The binder covers a patch of β-strands and an adjoining loop on a pyridoxamine 5'-phosphate oxidase family protein from Actinomycetota, with a helix at one edge. The surface mixes acidic side chains with small polar and nonpolar ones. The binder is a nanobody of 113 residues, numbered sequentially along the chain, as is the target. All structures and binding changes described here come from computation, not experiment.

Target sequence: MSEDDPRVTLEDLTSEECWELLAQRSIGRLAVVINNSPDIFPVNFKAWHQEIYVQTAPGLKLAAAVLNPQVAFEVDSIDEADHSGWSVVVRGEATELENLDDLLFAQDLAVGPWAAGVKSRFLQIVPTAIAGRRLPTRTQ

Starting binder: EVQLVESGGGVVQPGGSLRLSCVASRIDVSINSMAWYRQTPGNQRDWLATITTDGSTFYADSVKGRFTVSRDNAKNTVYLQMNSLRPEDTALYYCRDPRYRYWGQGTLVTVSS

Predicted starting complex, target first:
């Protein structure tokens, strides 16, 4: 008994559950700090061997995130009609992939082979924490 | 090229301790985050611990309080001290520099009575 609070509606997910949920998704949100100011970007991603690979368009705000590598990454699925769902947050350190072999690997992982003509940039996030919560479907 | 060589694995009884070592060549372990992972057959690798460049340490819930990651810059080595070992800690253990996608051979830890 966790000194049950009758008003607790969220259940903690195990780390294994969190990684399984991330493996089923391809869109998440990356939180970064730029000049002590937080910012959040929706991003394409893949989880692979408990690392996060984030794809971005050329040029922009994600390159700035590498200057402060401490990031947070979030994925959720919420049913607004019955208020059930889950969320997962990974905290970690981001590194931009610059080596050609690493870029080809990340491209194939995230978008599959043969995405010719698109030069994507990738961040790799190694975890420092993972946590998740579930809001179960209410029953009468 | 870049090499990370894990060692220190072995057979130990439940409740025992081991210290794993990860010796790096051609990279400086002090200038990047380093991490430990483990893998059981048929499963993906699981993140266990990260030590950042500023020396902060972070752990997966399954090992928090039992495992300690550390770094000896003079020896270019990262360590994983594993205490209170359990049968479910049986796995291949890998050291990881996230800038490099290669995984070494790992070092085997077997926890059995």
């Amino acid at each position: 008994m966790s000194e049950d609070d009758p008003r607790v509606t969220l259940e903690d997910l195990t780390s294994e559950e969190c990684w399984e949920l991330l493996a089923q998704r391809s869109i998440g949100r990356l939180a970064v700090v730029i000049n002590n100011s937080p910012d959040i970007f929706p991003v394409n991603f893949k989880a692979w061997h408990q690392e996060i690979y984030v794809q971005t368009a050329p040029g922009l705000k994600l390159a700035a995130a590498v200057l402060n590598p401490q990031v947070a990454f979030e994925v959720d699925s919420i049913d607004e009609a019955d208020h059930s769902g889950w969320s997962v947050v990974v905290r970690g350190e981001a590194t931009e992939l610059e080596n050609l072999d690493d870029l080809l690997f990340a491209q194939d992982l995230a978008v599959g082979p043969w995405a010719a003509g698109v030069k994507s940039r990738f961040l790799q996030i190694v975890p420092t924490a993972i946590a998740g919560r579930r809001l179960p479907t209410r029953t009468q | 090229e870049v090499q990370l060589v894990e060692s220190g694995g072995g057979v130990v009884q439940p409740g025992g301790s081991l210290r794993l070592s990860c010796v790096a060549s051609r990279i400086d372990v002090s200038i990047n985050s380093m991490a430990w992972y483990r893998q059981t057959p048929g499963n993906q690798r699981d993140w266990l611990a990260t030590i950042t460049t500023d020396g902060s340490t972070f752990y997966a819930d399954s090992v928090k309080g039992r495992f300690t990651v550390s770094r000896d810059n003079a020896k270019n080595t990262v360590y994983l001290q594993m205490n209170s070992l359990r049968p479910e800690d049986t796995a291949l253990y890998y050291c990881r520099d996230p800038r490099y996608r290669y995984w070494g051979q790992g070092t085997l830890v077997t926890v059995s009575s």

In the starting model, the binder's framework residues Tyr37 and Gln44 to Trp47 engage the target's His49, Gln50 and Glu51, and Trp47 also lies against Pro127, Thr128 and Ala129. The binder's CDR1 and CDR2 loops meet target Glu93, Pro127 and Thr128, while CDR3 reaches Glu51, Thr95, Asp102, Phe105, Gln124 and Val126. Each design adds mutations to the incumbent, the best binder so far, and is compared with it.

S33L+T50W gives a large predicted loss. In the incumbent, Ser33 in CDR1 hydrogen-bonds to target Glu93, and Thr50 in CDR2 bonds to the backbone of target Pro127 while resting against Thr128. The variant cannot be placed reliably on the target. Both mutations replace a small hydroxyl side chain with a bulky one, so lost bonds or crowding could be responsible.

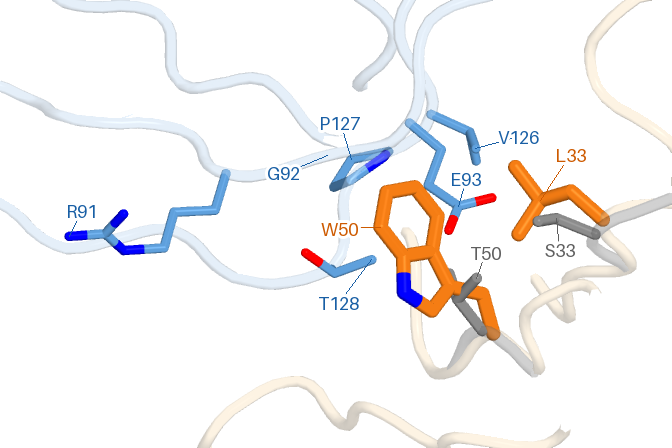
S33L+T50W overlaid on the earlier pose near target Glu93, Pro127 and Thr128, with old side chains in gray, new ones in orange and target residues in blue. Here and below, any dashes link polar atoms that lie close in one sampled model; some don't hold up in repeat predictions, and the text doesn't count them.

S33T is predicted to bind more tightly. Threonine keeps the hydroxyl that bonds to target Glu93 and adds a methyl group. The bond is the same before and after, so the gain may come from a snugger fit or a less mobile side chain. This design becomes the incumbent.

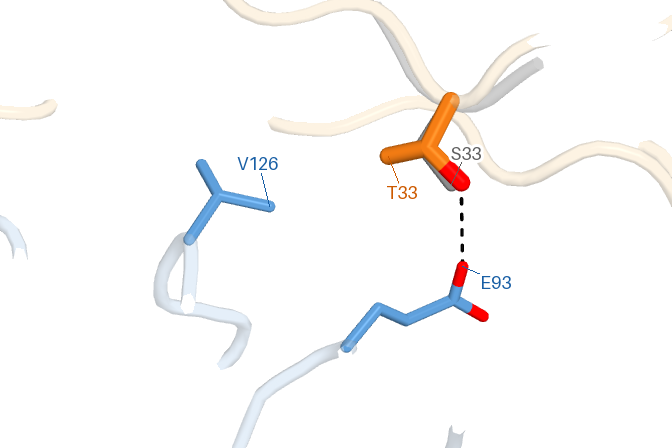
S33T beside target Glu93 and Val126.

With T52S+Y100N, computed binding goes up. In CDR2, Thr52 only leaned against target Glu93, whereas Ser52 hydrogen-bonds to it. In CDR3, Tyr100 grazed target Asp102, and Asn100 makes no lasting contact. The added bond to the carboxylate is a plausible cause, although the two mutations are not tested separately. Both are carried forward.

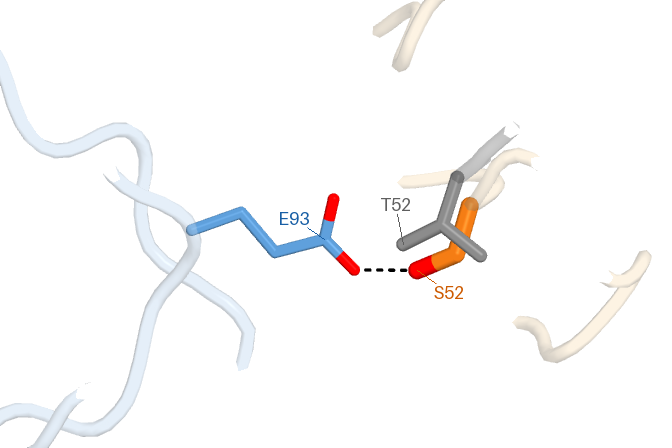
T52S next to target Glu93.

R96P+R101K is predicted to destabilize the complex severely. Both positions are in CDR3, where Arg96 forms a salt bridge with target Glu51, and Arg101 forms one with target Asp101 while lying against Asp102 and Phe105. No dependable pose emerges for the variant. Lysine keeps the positive charge, but proline removes it and restricts the backbone, making R96P the likelier cause.

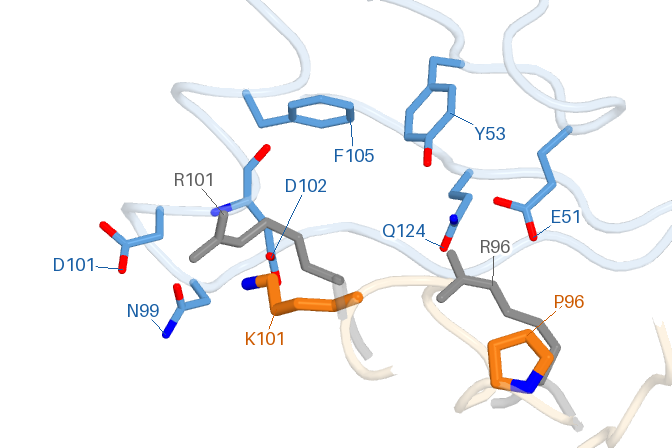
R96P+R101K superimposed on the earlier pose, with target Glu51, Asp101, Asp102 and Phe105.

T33R ranks far worse. The incumbent's Thr33 both bonds to and sits against target Glu93, whereas the arginine variant has no well-defined binding mode. A positive charge might seem a natural partner for glutamate, but arginine is probably too long for a space that suits serine and threonine.

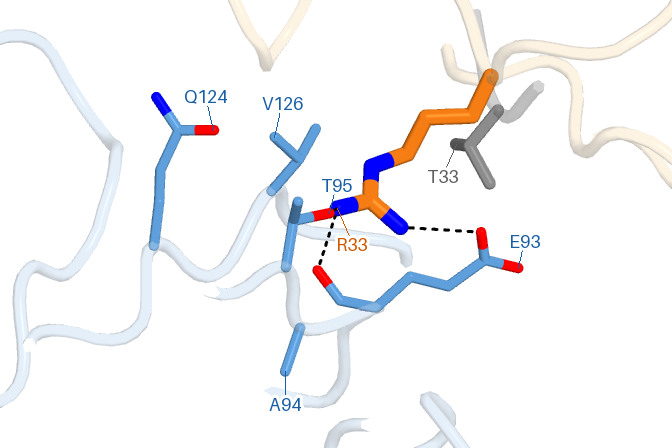
T33R among target Glu93, Thr95, Gln124 and Val126.

F58R also brings a large predicted loss. Phe58 in CDR2 lays its ring against target Thr128, and with arginine there the binder's placement becomes uncertain. This single mutation suggests that the threonine is better covered by a flat, nonpolar surface than by a flexible, charged chain.

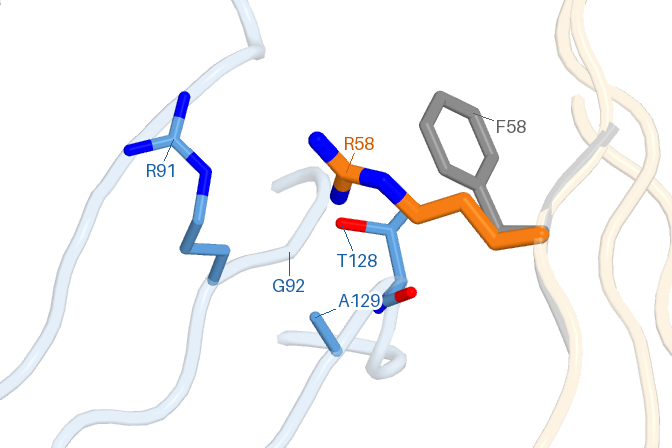
F58R laid over the earlier pose near target Arg91, Thr128 and Ala129.

For T33Y+R99Q, computed binding drops sharply. The mutations replace the threonine bonded to target Glu93 and the CDR3 arginine that rests on target Thr95, and the resulting model is too uncertain to assign contacts. A bulky residue at position 33 would be consistent with the T33R result, but R99Q may contribute.

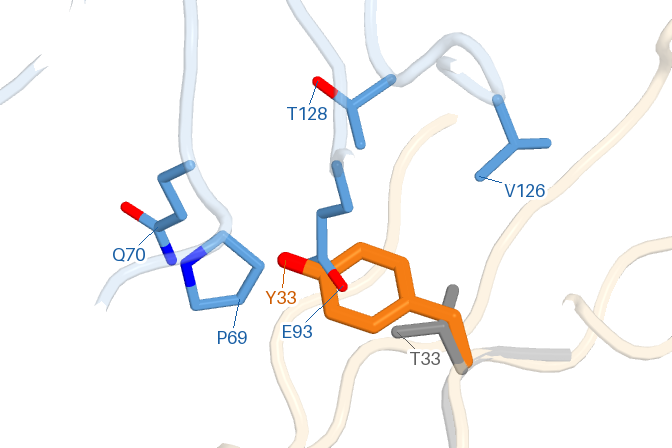
T33Y on the earlier pose, with target Glu93, Val126 and Thr128.

S52T+R96Y is predicted to bind much more weakly. The incumbent's Ser52 bonds to target Glu93 and its Arg96 pairs with target Glu51, while the variant finds no reliable pose. Threonine at position 52 was compatible with the starting complex, so suspicion falls mainly on tyrosine, which cannot offset the charge of Glu51.

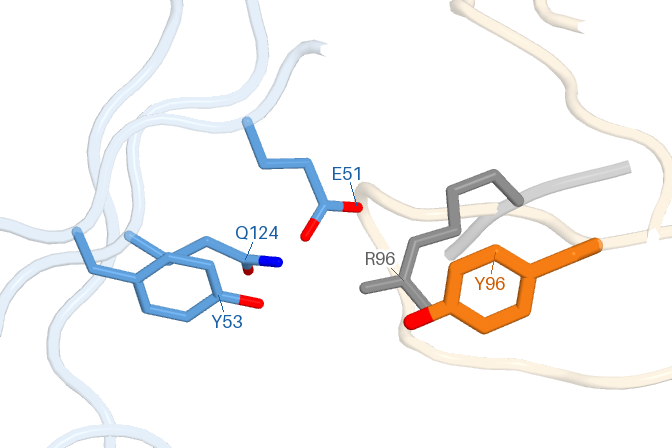
R96Y beside target Glu51, Tyr53 and Gln124.

N32H leaves computed binding essentially unchanged. Neither asparagine nor histidine at this CDR1 position keeps in contact with the target, which probably explains why it tolerates a change right next to the sensitive Thr33. The incumbent keeps Asn32.

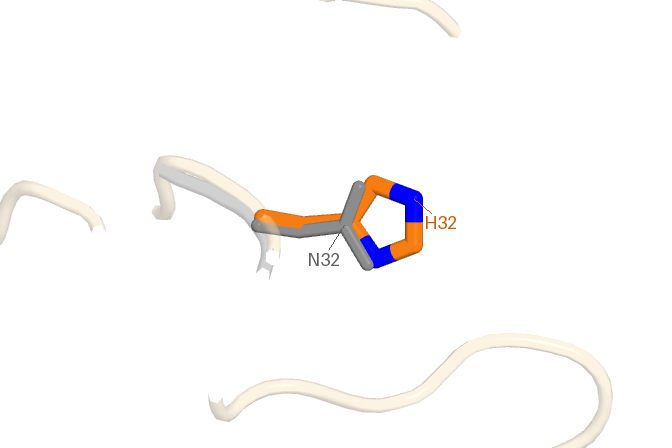
N32H, with no target residue close enough to be drawn.

T33L+T50S ranks much worse. Leu33 loses threonine's contact with target Glu93, and Ser50 holds neither the bond to the target's Pro127 backbone nor the contact with Thr128. Elsewhere, binder Ser52 loses its bond to Glu93 and binder Tyr37 comes away from target Val126. Leucine has no hydroxyl and serine lacks threonine's methyl group, and either change could have loosened this side of the interface.

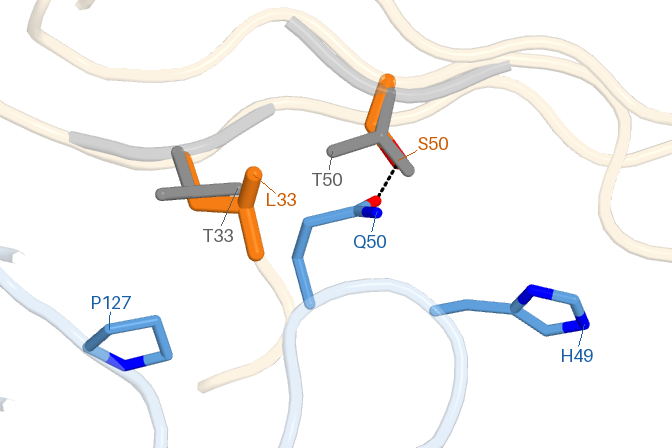
T33L+T50S with the old binder laid onto the new pose, showing target His49, Gln50 and Pro127.

R101Q gives a predicted loss. Glutamine still lies against target Asp102, but it gives up arginine's salt bridge to target Asp101 and its contact with Phe105. The likely reason for the loss is that no new interaction compensates for these.

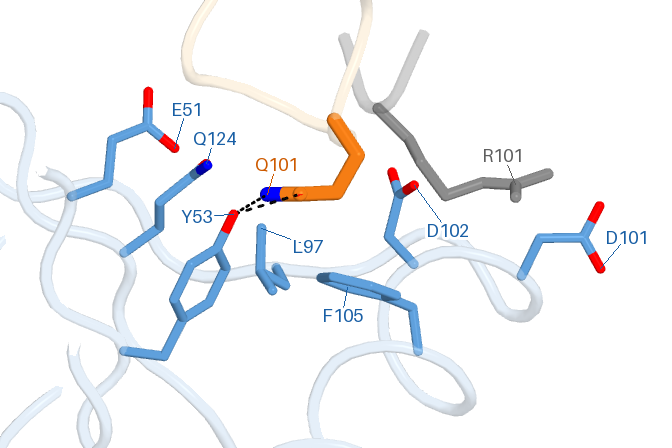
R101Q near target Asp101, Asp102 and Phe105.

R101N is predicted to stabilize the complex. Asparagine also gives up the salt bridge and the Phe105 contact, but it hydrogen-bonds to target Asp102 and Gln124 while staying against Asp102. Binder Tyr37 loses its bond to the backbone of target Gln50. Asparagine is one methylene shorter than glutamine, which apparently places its amide where it can bond to both partners. This design becomes the incumbent.

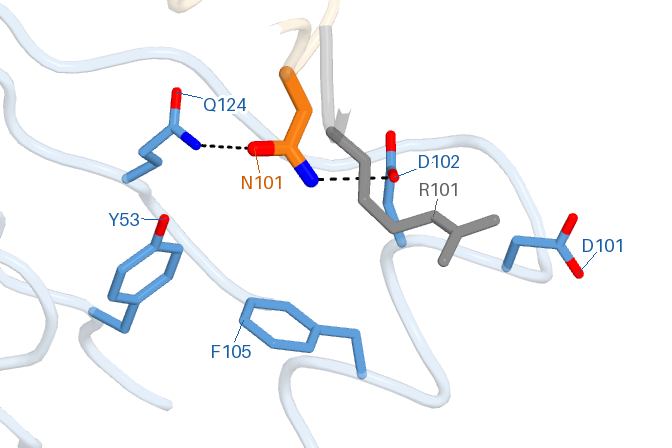
R101N with target Asp101, Asp102, Phe105 and Gln124.

F58G+P98R is predicted to weaken binding greatly. It removes the ring that covers target Thr128 and the CDR3 proline that rests on target Val126, and the binder no longer settles into a clear position. Two nonpolar contacts are put at risk together, and both loops may become more flexible, so the cause cannot be assigned to one mutation.

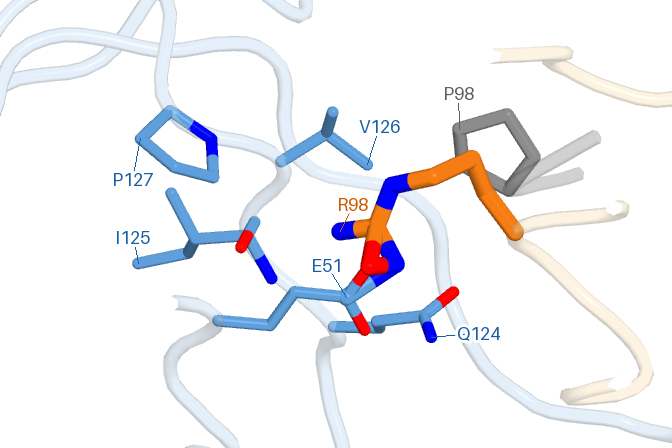
P98R near target Glu51, Gln124, Val126 and Pro127.

With T33Y+R99K, computed binding falls steeply. The incumbent's contacts from Thr33 to target Glu93 and from Arg99 to target Thr95 give way to an unreliable model. Keeping a positive charge at position 99 does not rescue the tyrosine variant, which again hints at limited room at position 33, though T33Y is not tested alone.

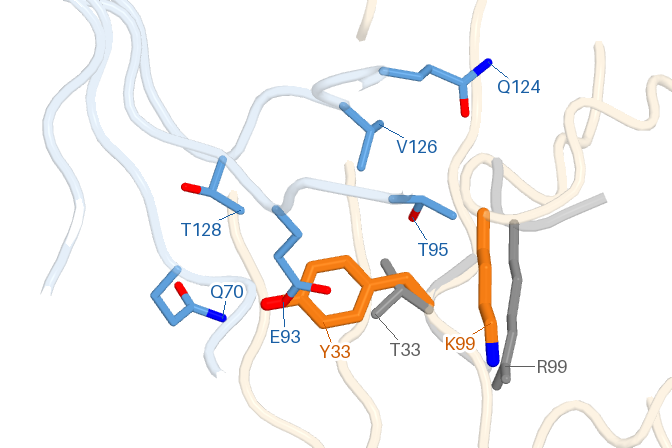
T33Y+R99K overlaid on the earlier pose, with target Glu93, Thr95 and Val126.

R99Q+N101L produces a large predicted loss. Gln99 rests on target Thr95 as arginine did. Leu101 lies against target Tyr53, Asp102 and Phe105, but it cannot make asparagine's hydrogen bonds to Asp102 and Gln124, and the binder shifts on the target. Nonpolar contact seems a poor substitute for those bonds, although the loss of charge at position 99 may also matter.

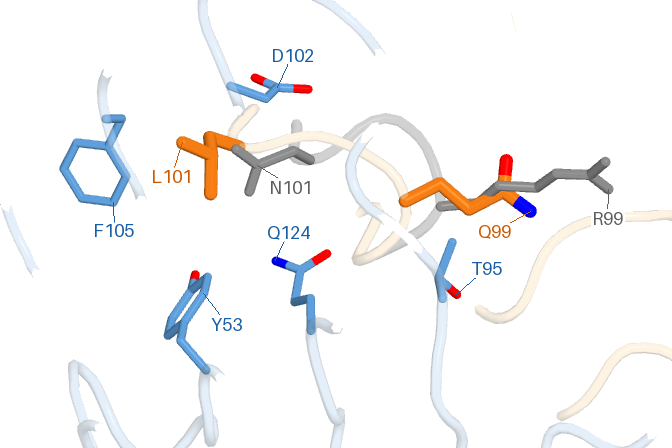
R99Q+N101L among target Tyr53, Thr95, Asp102, Phe105 and Gln124.

F58L+R96I is predicted to destabilize the complex strongly. In the incumbent, Phe58 covers target Thr128, and Arg96 both pairs with target Glu51 and hydrogen-bonds to Tyr53. The variant yields no trustworthy pose. Isoleucine can make neither polar interaction, and leucine offers a smaller surface than the ring, so both may contribute.

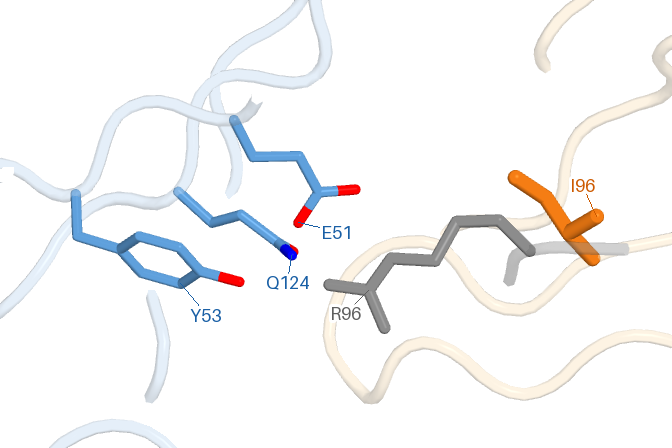
R96I beside target Glu51, Tyr53 and Gln124.

F58Y+N101Q ranks worse. Tyr58 preserves the contact with target Thr128. Gln101 bonds to target Tyr53 and lies against Asp102 and Phe105, but it lacks asparagine's bonds to Asp102 and Gln124. Binder Tyr37 regains its bond to the target's Gln50 backbone. The loss fits the earlier preference for the shorter amide at position 101, though an effect of the tyrosine cannot be excluded.

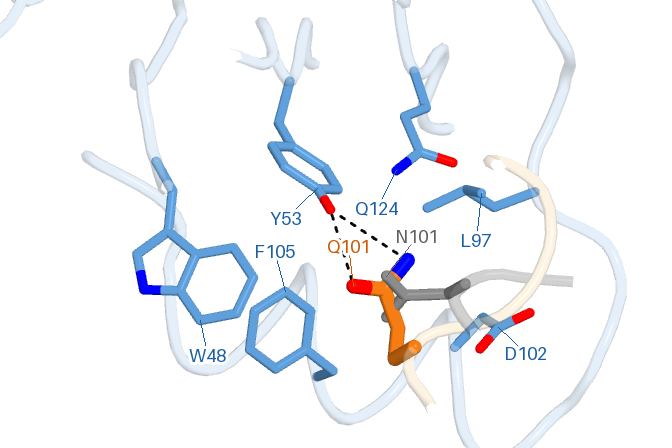
N101Q with the old binder laid onto the new pose, showing target Tyr53, Asp102, Phe105 and Gln124.

A35F+P98V is predicted to bind far more weakly. Ala35 in CDR1 only brushes target Val126, and Pro98 sits against the same residue. The variant's position on the target is left unresolved. Phenylalanine may overfill the space beside Val126, while valine may fail to hold the loop shape set by proline.

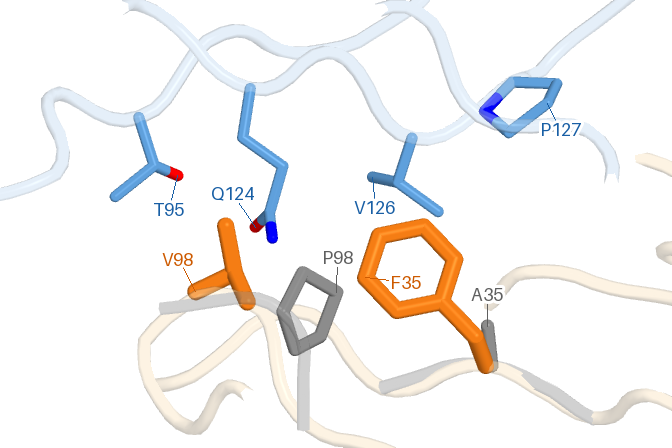
A35F+P98V superimposed on the earlier pose near target Thr95, Gln124, Val126 and Pro127.

The best design overall carries S33T+T52S+Y100N+R101N. It ranks far better than the starting binder, and its interface is predicted with confidence.

Final binder: EVQLVESGGGVVQPGGSLRLSCVASRIDVSINTMAWYRQTPGNQRDWLATISTDGSTFYADSVKGRFTVSRDNAKNTVYLQMNSLRPEDTALYYCRDPRNNYWGQGTLVTVSS

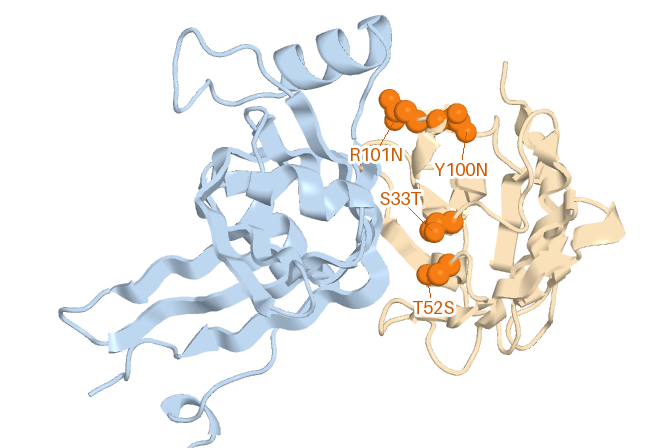
The final complex, with the target in pale blue, the binder in pale orange and the side chains that differ from the start as orange spheres.

Against this target, the predictions favor short polar side chains placed to make specific hydrogen bonds. Target Glu93 is best served by small hydroxyl residues, the binder's Thr33 and Ser52, and target Asp102 and Gln124 by the short amide of Asn101. Binder Arg96 supplies the positive charge for target Glu51 and a bond to Tyr53. Every design that replaces it ranks far worse, although each has a second mutation.

Along the target strand from Val126 to Ala129, the favored designs keep binder Pro98 against Val126, Thr50 bonded to the Pro127 backbone and an aromatic ring at position 58 over Thr128. They also keep Arg99 against target Thr95. The binder's Tyr37 and Gln44 to Trp47 hold the target's His49 to Glu51 segment in both the starting and final models, but they are never mutated, so their individual importance is untested.

The predictions argue against arginine at binder position 33 or 58 and against glutamine at 101. Less directly, they argue against bulky residues at 33, 35 and 50, leucine at 101 and loss of the charge at 96. Adding a charge or enlarging a side chain appears less useful on this surface than matching its length to the polar group it must reach.